The target is a sulfurtransferase TusA family protein from Sphingobium sp.

Target sequence: MTGVVPSSEDGTPVTVVDARGMRCPWPVLRAAKALREHQAVLIHTDDPRAEVELQALAQERAWAFTVRADGVFFVSRD

Starting nanobody, numbered sequentially along the chain: QVQLQESGGGLVQAGGSLRLSCAASGSSGTFLIMGWYRQAPGKQREFVAISIGSLLFYAGSVKGRFTISRDNAKNTVYLQMNSLEPEDTAVYYCNVDWGINDYWGQGTQVTVSA

Computed backbone of the complex, before any changes:
């Protein structure tokens, strides 16, 4: 073994927001609140409207937005 | 320290209109999240309308009848309530989110008579 185990994402932990079982506006509201405190969040949701709403919020704020999996979205203030 | 000043509640007949206002002070910038919630007797507080930046969200029971708006220069959020129904009777609360804290107004009573 020759290396140092890499730290997670540039050393910044990603805050997980679990919004499964919630419907509009709760997944987006929880994500927005978490992004006031944290630079990046990973949102879990099964609300079919959440992707479009999170993408719109990110676009308005110039935040990064990535679909990581079905119902799993990454948003970062950067 | 954020402080909220609500106004505009009262008694109105079904079919009438009211406009609620909530002025926020004590922050150094504009709020991303501002909104209105309500609580009827014996019920849990429920969301009515929320502004997250330019995104607007409404409870299904009020959509098409209520309109949230804001004046960022005054840090004030409004709720225009049209076509009021007796089921809208509740204490209405203004809510803002600043830093890591939620701030709530004192509540204003809205009573809609049949």
């Amino acid at each position: 073994m020759t290396g140092v185990v890499p730290s997670s994402e540039d050393g910044t932990p990603v805050t997980v927001v679990d919004a499964r079982g919630m419907r509009c506006p709760w997944p987006v509201l929880r994500a927005a609140k978490a992004l006031r405190e944290h630079q990046a969040v990973l949102i879990h949701t099964d609300d079919p409207r959440a992707e479009v709403e999170l993408q719109a919020l990110a676009q308005e704020r110039a935040w990064a937005f990535t679909v990581r999996a079905d119902g799993v979205f990454f948003v970062s203030r950067d | 320290q954020v402080q909220l000043q609500e106004s505009g509640g009262g008694l109105v007949q079904a079919g009438g209109s009211l406009r609620l206002s909530c002025a926020a002070s004590g922050s150094s910038g504009t709020f991303l999240i501002m909104g209105w919630y309500r609580q009827a007797p014996g019920k849990q507080r429920e969301f009515v309308a929320i502004s997250i930046g330019s995104l607007l969200f409404y409870a299904g029971s009020v959509k098409g009848r209520f309109t949230i708006s804001r004046d960022n220069a005054k840090n004030t959020v409004y709720l225009q309530m049209n076509s009021l129904e007796p089921e809208d009777t509740a204490v209405y609360y203004c809510n803002v989110d600043w830093g890591i804290n939620d701030y709530w107004g004192q509540g204003t009573q809205v009573t809609v008579s049949a």

Every structure and binding outcome here is computed rather than measured.

The first variant, p.Ser54His + p.Phe57Met, changes the nanobody's CDR2, where Ser54 hydrogen-bonds to target Glu60 and Phe57 rests against target Cys24, Pro25 and Glu53. The pair makes predicted binding much weaker, so the starting design remains the current lead. His54 keeps the hydrogen bonds, but Met57 loses target Glu53 and binder Ile52 loses target Leu57. New contacts elsewhere, with target Trp26 and Arg36, apparently cannot offset the looser CDR2 packing.

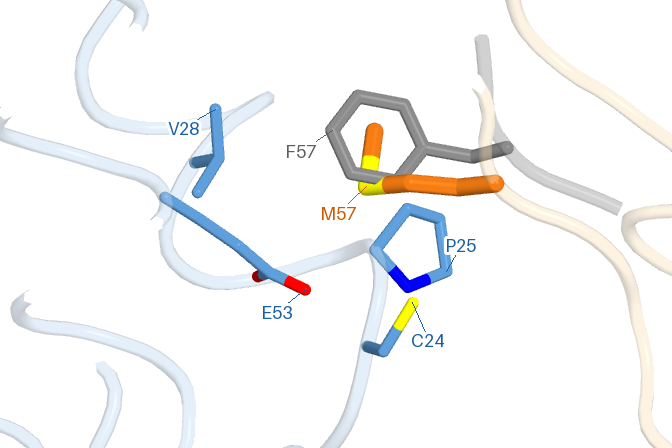
The p.Phe57Met substitution, with the old side chain in gray, the new one in orange, and target Cys24, Pro25, Val28 and Glu53 in blue. Dashes in these pictures mark polar contacts in a single prediction; the text follows the consensus of the predictions, so the two can differ.

Next, p.Leu55Pro replaces a CDR2 leucine that touches target Leu57. The model says this weakens the interface. Pro55 still meets that leucine and binder Phe57 gains target Val28, but binder Ile50 loses target Leu29. Proline restricts the backbone, which may shift the neighboring side chains.

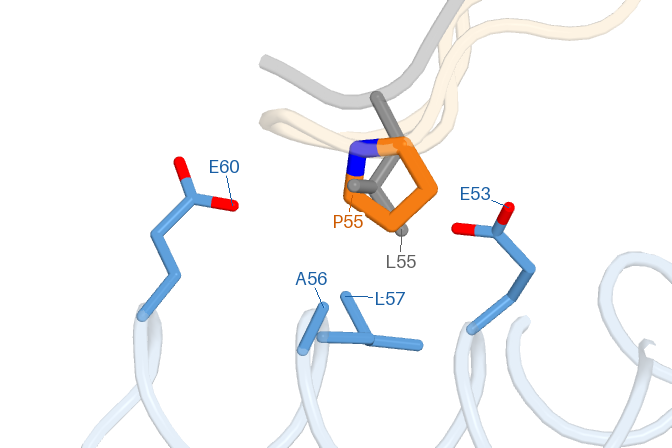
The p.Leu55Pro substitution beside target Glu53, Ala56, Leu57 and Glu60.

In CDR3, p.Asp97Tyr + p.Ile100Asp alters residues that lie against target Lys33 and Glu37, respectively. The predicted effect is favorable, and this variant becomes the current lead. Tyr97 contacts target Lys33 and Arg36, Asp100 adds a backbone hydrogen bond to target Glu37, and binder Ile52 picks up target Ala32. An aromatic ring suits the long stems of lysine and arginine, and these gains plausibly outweigh placing Asp100 near another negative charge.

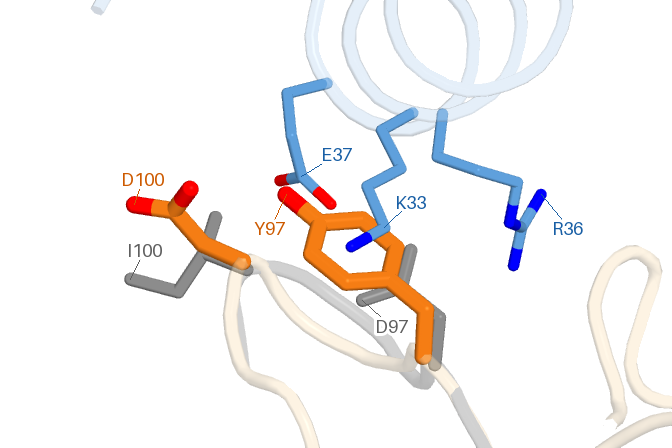
The p.Asp97Tyr + p.Ile100Asp pair with target Lys33, Arg36 and Glu37.

The variant p.Phe57Asp + p.Tyr97Ile replaces two rings, one against target Cys24, Pro25 and Glu53, the other against target Lys33 and Arg36. It makes expected binding much weaker than the current lead's. No reliable bound structure emerges, so new contacts cannot be read. Lost aromatic surface and a carboxylate near target Glu53 are both possible causes.

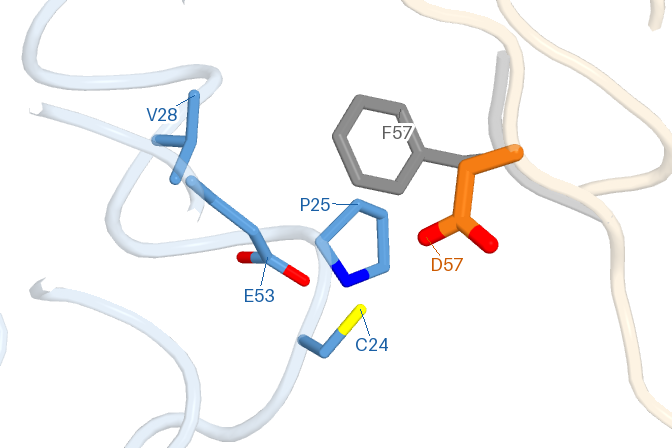
The p.Phe57Asp substitution, overlaid on the earlier design's pose, with target Cys24, Pro25, Val28 and Glu53.

Both substitutions in p.Ile52Arg + p.Leu55Ile fall in CDR2. Ile52 nestles among target Val28, Leu29, Ala32 and Leu57, the last of which binder Leu55 also touches. According to the model, the pair greatly weakens the interface, and the nanobody cannot be placed with confidence. Burying a charge in this nonpolar patch is probably costly, though the branched Ile55 may contribute.

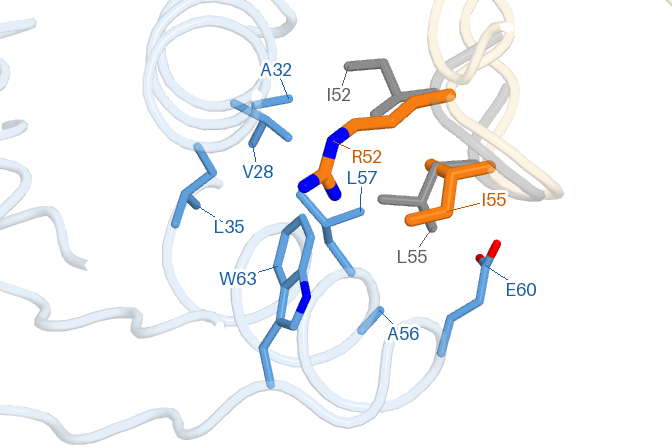
The p.Ile52Arg + p.Leu55Ile pair, overlaid on the earlier design's pose, near target Val28, Ala32, Ala56, Leu57 and Glu60.

With p.Leu32Ile + p.Gly53Thr, the changes affect a CDR1 leucine contacting target Arg36 and Arg61 and a CDR2 glycine that only grazes target Glu60. The prediction is strongly unfavorable. Thr53 gains a hydrogen bond to target Glu60, but Ile32 loses target Arg61 and binder Ile52 loses target Leu57. An added hydrogen bond seems a poor trade for disturbed packing.

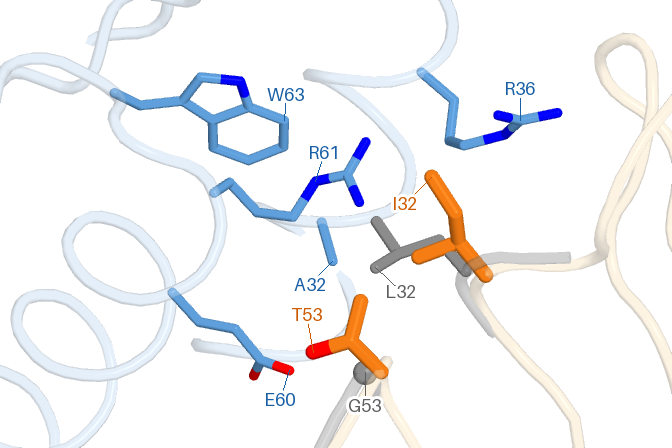
The p.Leu32Ile + p.Gly53Thr pair with target Ala32, Arg36, Glu60, Arg61 and Trp63.

The variant p.Tyr97Asp + p.Asp100Tyr swaps the CDR3 tyrosine on target Lys33 and Arg36 with the aspartate bonded to target Glu37. The swap makes modelled binding weaker. Asp97 touches target Lys33 and forms a backbone hydrogen bond to target Arg36, while Tyr100 lies against target Arg36 and Glu37 without the former bond. Binder Leu32 loses target Arg36 and binder Ile52 loses target Ala32, suggesting that the ring's location affects how the other loops sit.

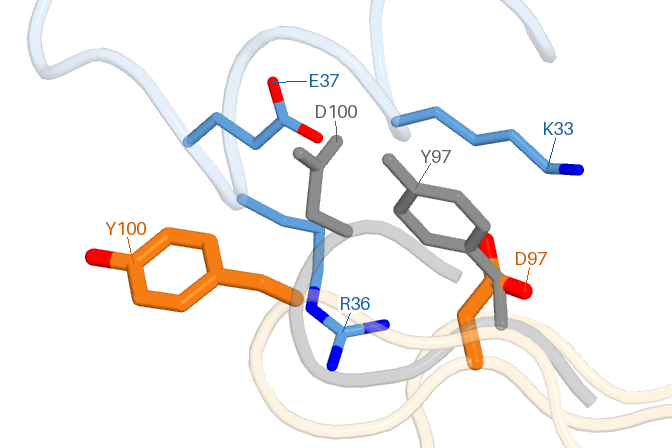
The p.Tyr97Asp + p.Asp100Tyr pair with target Lys33, Arg36 and Glu37.

A single substitution, p.Asp102Asn, changes the CDR3 residue that forms a salt bridge with target Lys33. The model says it severely weakens the interface and offers no dependable pose. Asparagine is nearly the same size as aspartate but neutral, so the charge pairing is very likely an anchor.

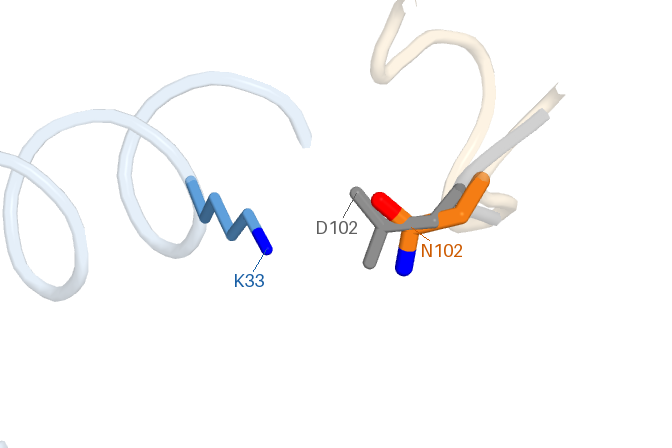
The p.Asp102Asn substitution beside target Lys33.

In p.Ile50Arg + p.Asp102Lys, that same partner of target Lys33 changes along with CDR2's Ile50, which touches target Trp26 and Leu29. The computed effect is highly unfavorable, with no trustworthy placement. Lys102 would be expected to repel target Lys33, and Arg50 would bring charge onto a hydrophobic surface. Either could be enough.

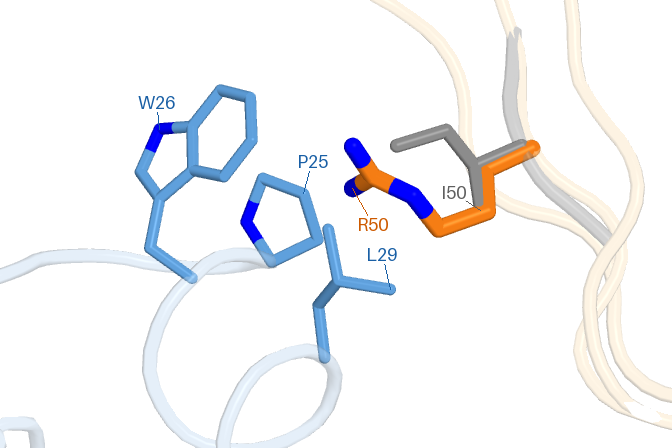
The p.Ile50Arg substitution, overlaid on the earlier design's pose, with target Pro25, Trp26 and Leu29.

The variant p.Ile52Thr + p.Gly53Asn revisits the isoleucine among target Val28, Leu29, Ala32 and Leu57, and the glycine skimming target Glu60. It makes predicted binding far weaker and leaves the bound arrangement uncertain. Threonine offers less hydrophobic surface, and asparagine may not fit where glycine does. Each position has now changed twice, always alongside another substitution, so the blame cannot be divided.

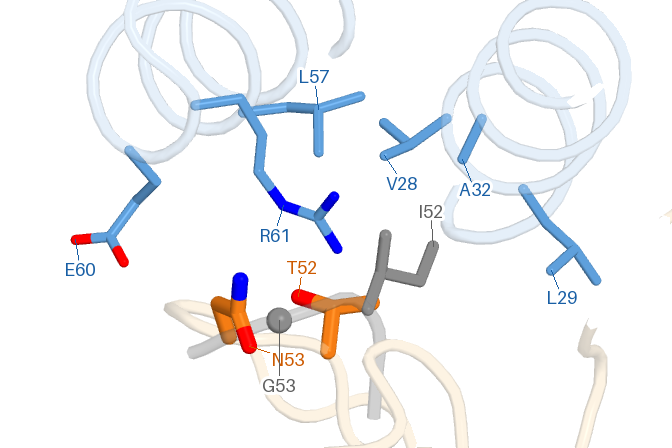
The p.Ile52Thr + p.Gly53Asn pair with target Val28, Leu29, Ala32, Leu57, Glu60 and Arg61.

Next comes p.Thr30Ser + p.Ser54Lys. Thr30 in CDR1 has no consistent target contact, while Ser54 holds target Glu60 through a backbone hydrogen bond and a side-chain one. The model says the pair strengthens the interface, and it becomes the current lead. Ser30 just brushes target Arg36, and Lys54 keeps the backbone bond while lying against target Glu60. A positive charge near that glutamate may help, but no salt bridge appears and neither substitution is tested alone.

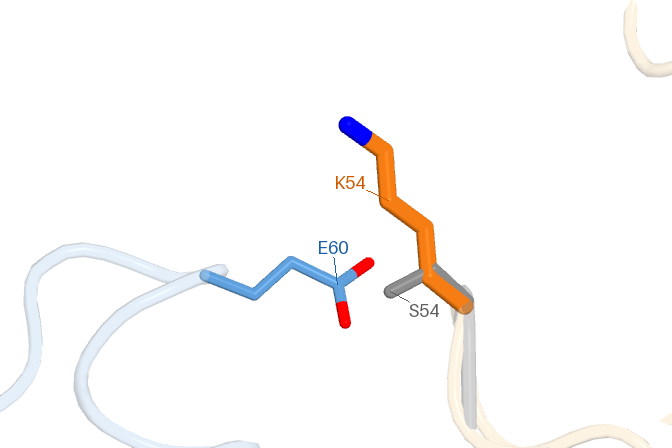
The p.Ser54Lys substitution beside target Glu60.

In this lead, binder Ile50 touches target Leu29 and binder Tyr97 touches target Lys33 and Arg36; p.Ile50Val + p.Tyr97Trp changes both. The predicted result is unfavorable. Trp97 retains those contacts and adds a hydrogen bond to the backbone of target Lys33. However, Val50 meets target Pro25 instead of Leu29, and binder Ile52 loses target Ala32. Poorer hydrophobic fit again seems to outweigh a new bond.

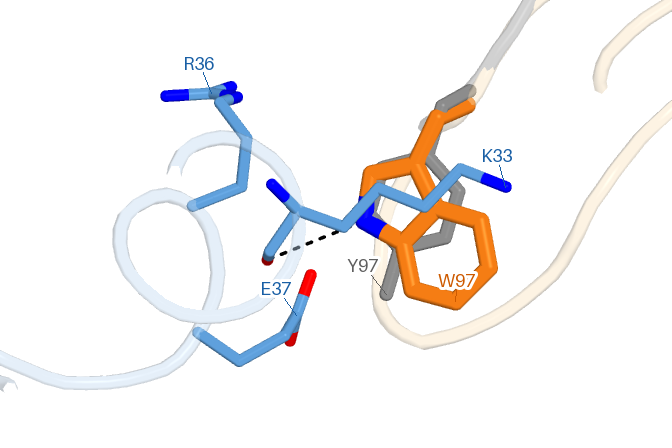
The p.Tyr97Trp substitution with target Lys33, Arg36 and Glu37.

The variant p.Ile33Ser + p.Lys54Thr replaces a CDR1 isoleucine seated on target Leu29, Ala32 and Lys33, plus the lysine against target Glu60. It makes computed binding much weaker, and no convincing complex results. A small, polar serine probably leaves that stretch of target helix poorly covered, although losing the lysine may also matter.

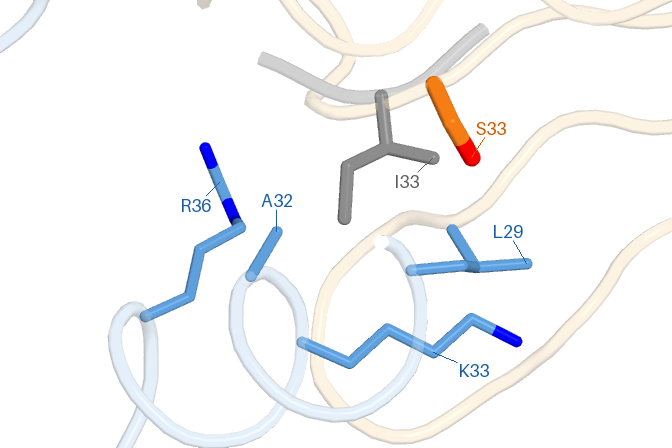
The p.Ile33Ser substitution with target Leu29, Ala32, Lys33 and Arg36.

With p.Ile50Ala + p.Tyr97Phe, the residue on target Leu29 and the ring on target Lys33 and Arg36 change again. The model indicates a greatly weakened interface and cannot settle on a pose. Phenylalanine preserves the ring, whereas alanine removes most of a side chain, so a gap at binder position 50 is the likelier, though unproven, cause.

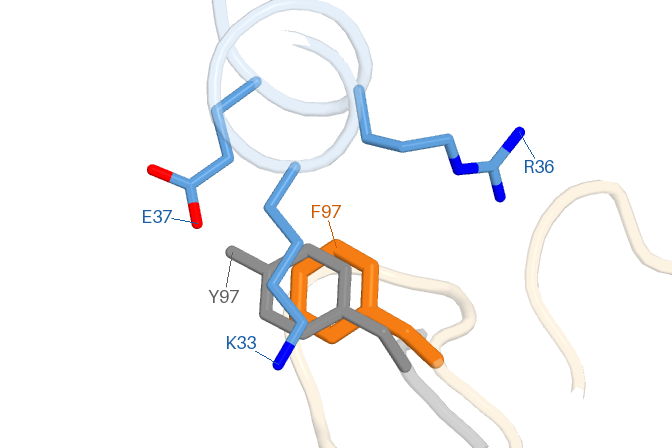
The p.Tyr97Phe substitution with target Lys33, Arg36 and Glu37.

The variant p.Tyr97Phe + p.Asp100Asn combines the same ring change, beside target Lys33 and Arg36, with replacement of the aspartate bonded to target Glu37. The prediction is unfavorable. Phe97 keeps the ring's contacts, and Asn100 still touches target Glu37 but lacks the backbone hydrogen bond. Relieving charge repulsion apparently does not make up for losing that bond, the tyrosine hydroxyl, or both.

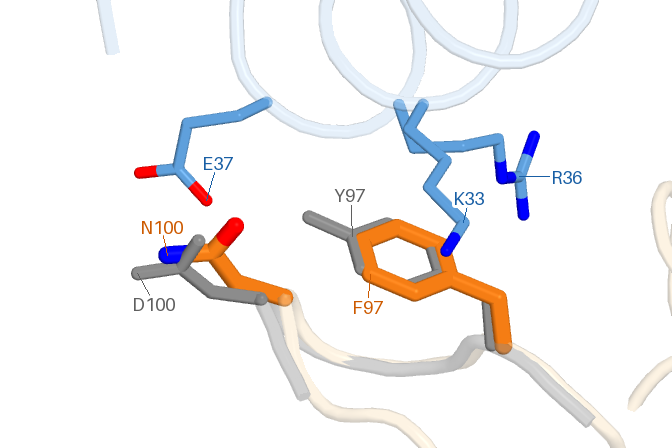
The p.Tyr97Phe + p.Asp100Asn pair with target Lys33, Arg36 and Glu37.

Nearby in CDR3, p.Trp98Asp replaces a tryptophan that makes only glancing contact with target Arg36. It makes predicted binding far weaker. Asp98 is just as marginal a contact, but binder Asp100 loses its hold on target Glu37 altogether. The tryptophan may support the loop's shape, or the added negative charge may displace the loop. A residue can evidently matter while hardly touching the target.

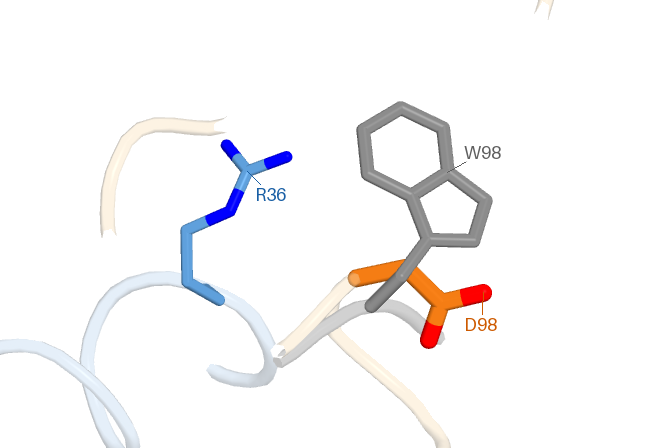
The p.Trp98Asp substitution beside target Arg36.

Back in CDR2, p.Leu55Thr changes the leucine resting on target Leu57. The model says this sharply weakens the interface. Thr55 only skims target Glu53, Leu57 and Glu60, suggesting that it is too short to pack here. Binder Asp100 also sits less close to the charge of target Glu37, with no evident rescue.

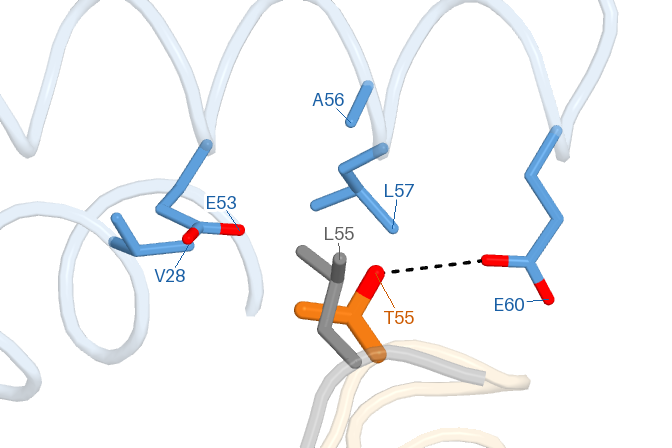
The p.Leu55Thr substitution with target Val28, Glu53, Ala56, Leu57 and Glu60.

The variant p.Leu55Arg replaces the same neighbor of target Leu57. Its predicted effect is favorable, and it becomes the current lead. Arg55 lies along target Ala56 and Leu57 and forms a salt bridge with target Glu53. Its long hydrocarbon stem probably does leucine's job while its charged tip reaches the acid, a combination neither proline nor threonine offers.

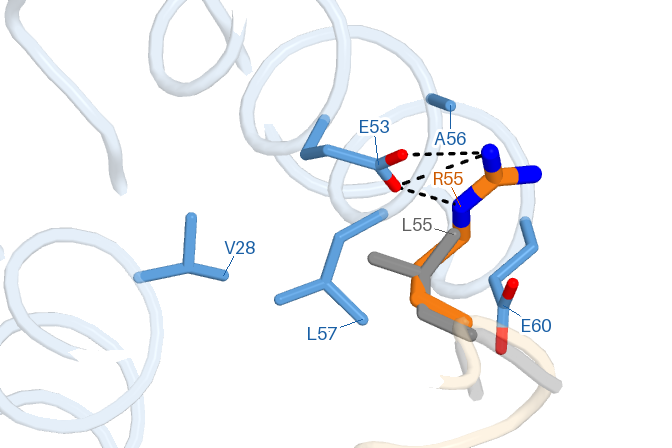
The p.Leu55Arg substitution with target Val28, Glu53, Ala56, Leu57 and Glu60.

The best design overall carries p.Thr30Ser + p.Ser54Lys + p.Leu55Arg + p.Asp97Tyr + p.Ile100Asp. It is predicted to bind far better than the starting nanobody, with a confidently modelled interface.

Final sequence: QVQLQESGGGLVQAGGSLRLSCAASGSSGSFLIMGWYRQAPGKQREFVAISIGKRLFYAGSVKGRFTISRDNAKNTVYLQMNSLEPEDTAVYYCNVYWGDNDYWGQGTQVTVSA

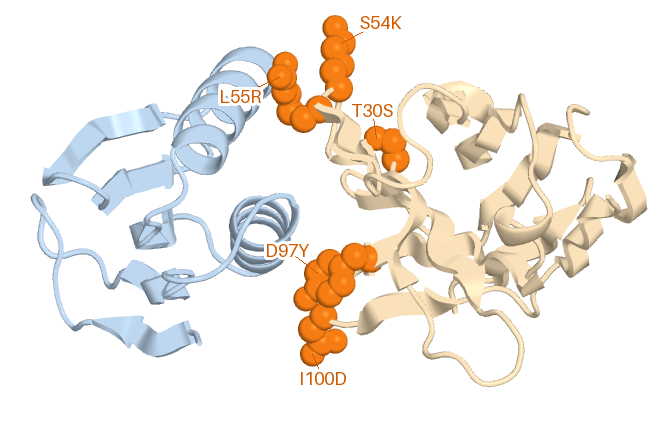
The whole final complex, with the target in pale blue, the binder in pale orange and the side chains that differ from the start as orange spheres.

Against this largely helical site, the predictions favor a hydrophobic center with matched charges around it. Binder Ile33, Ile50 and Ile52 cover the patch around target Val28, Leu29, Ala32 and Leu57. Binder Phe47 and Phe57 extend that cover around target Pro25, and binder Leu32 meets target Arg36 and Arg61. Full-sized nonpolar side chains appear best at these positions, although the evidence comes from paired substitutions and framework Phe47 is never varied.

Around this center, the clearest preferences are a negative charge at binder position 102 for target Lys33, a long positive side chain at binder position 55 for target Glu53, and retention of binder Trp98. Paired substitutions also support binder Lys54 against target Glu60, binder Tyr97 across target Lys33 and Arg36, and binder Asp100 with its backbone bond to target Glu37.

The predictions argue against shrinking or charging the central isoleucines, neutralizing or reversing the charge of binder Asp102, and putting proline or threonine at binder position 55. More tentatively, they favor keeping binder Gly53. They reward new polar contacts mainly when the existing packing survives.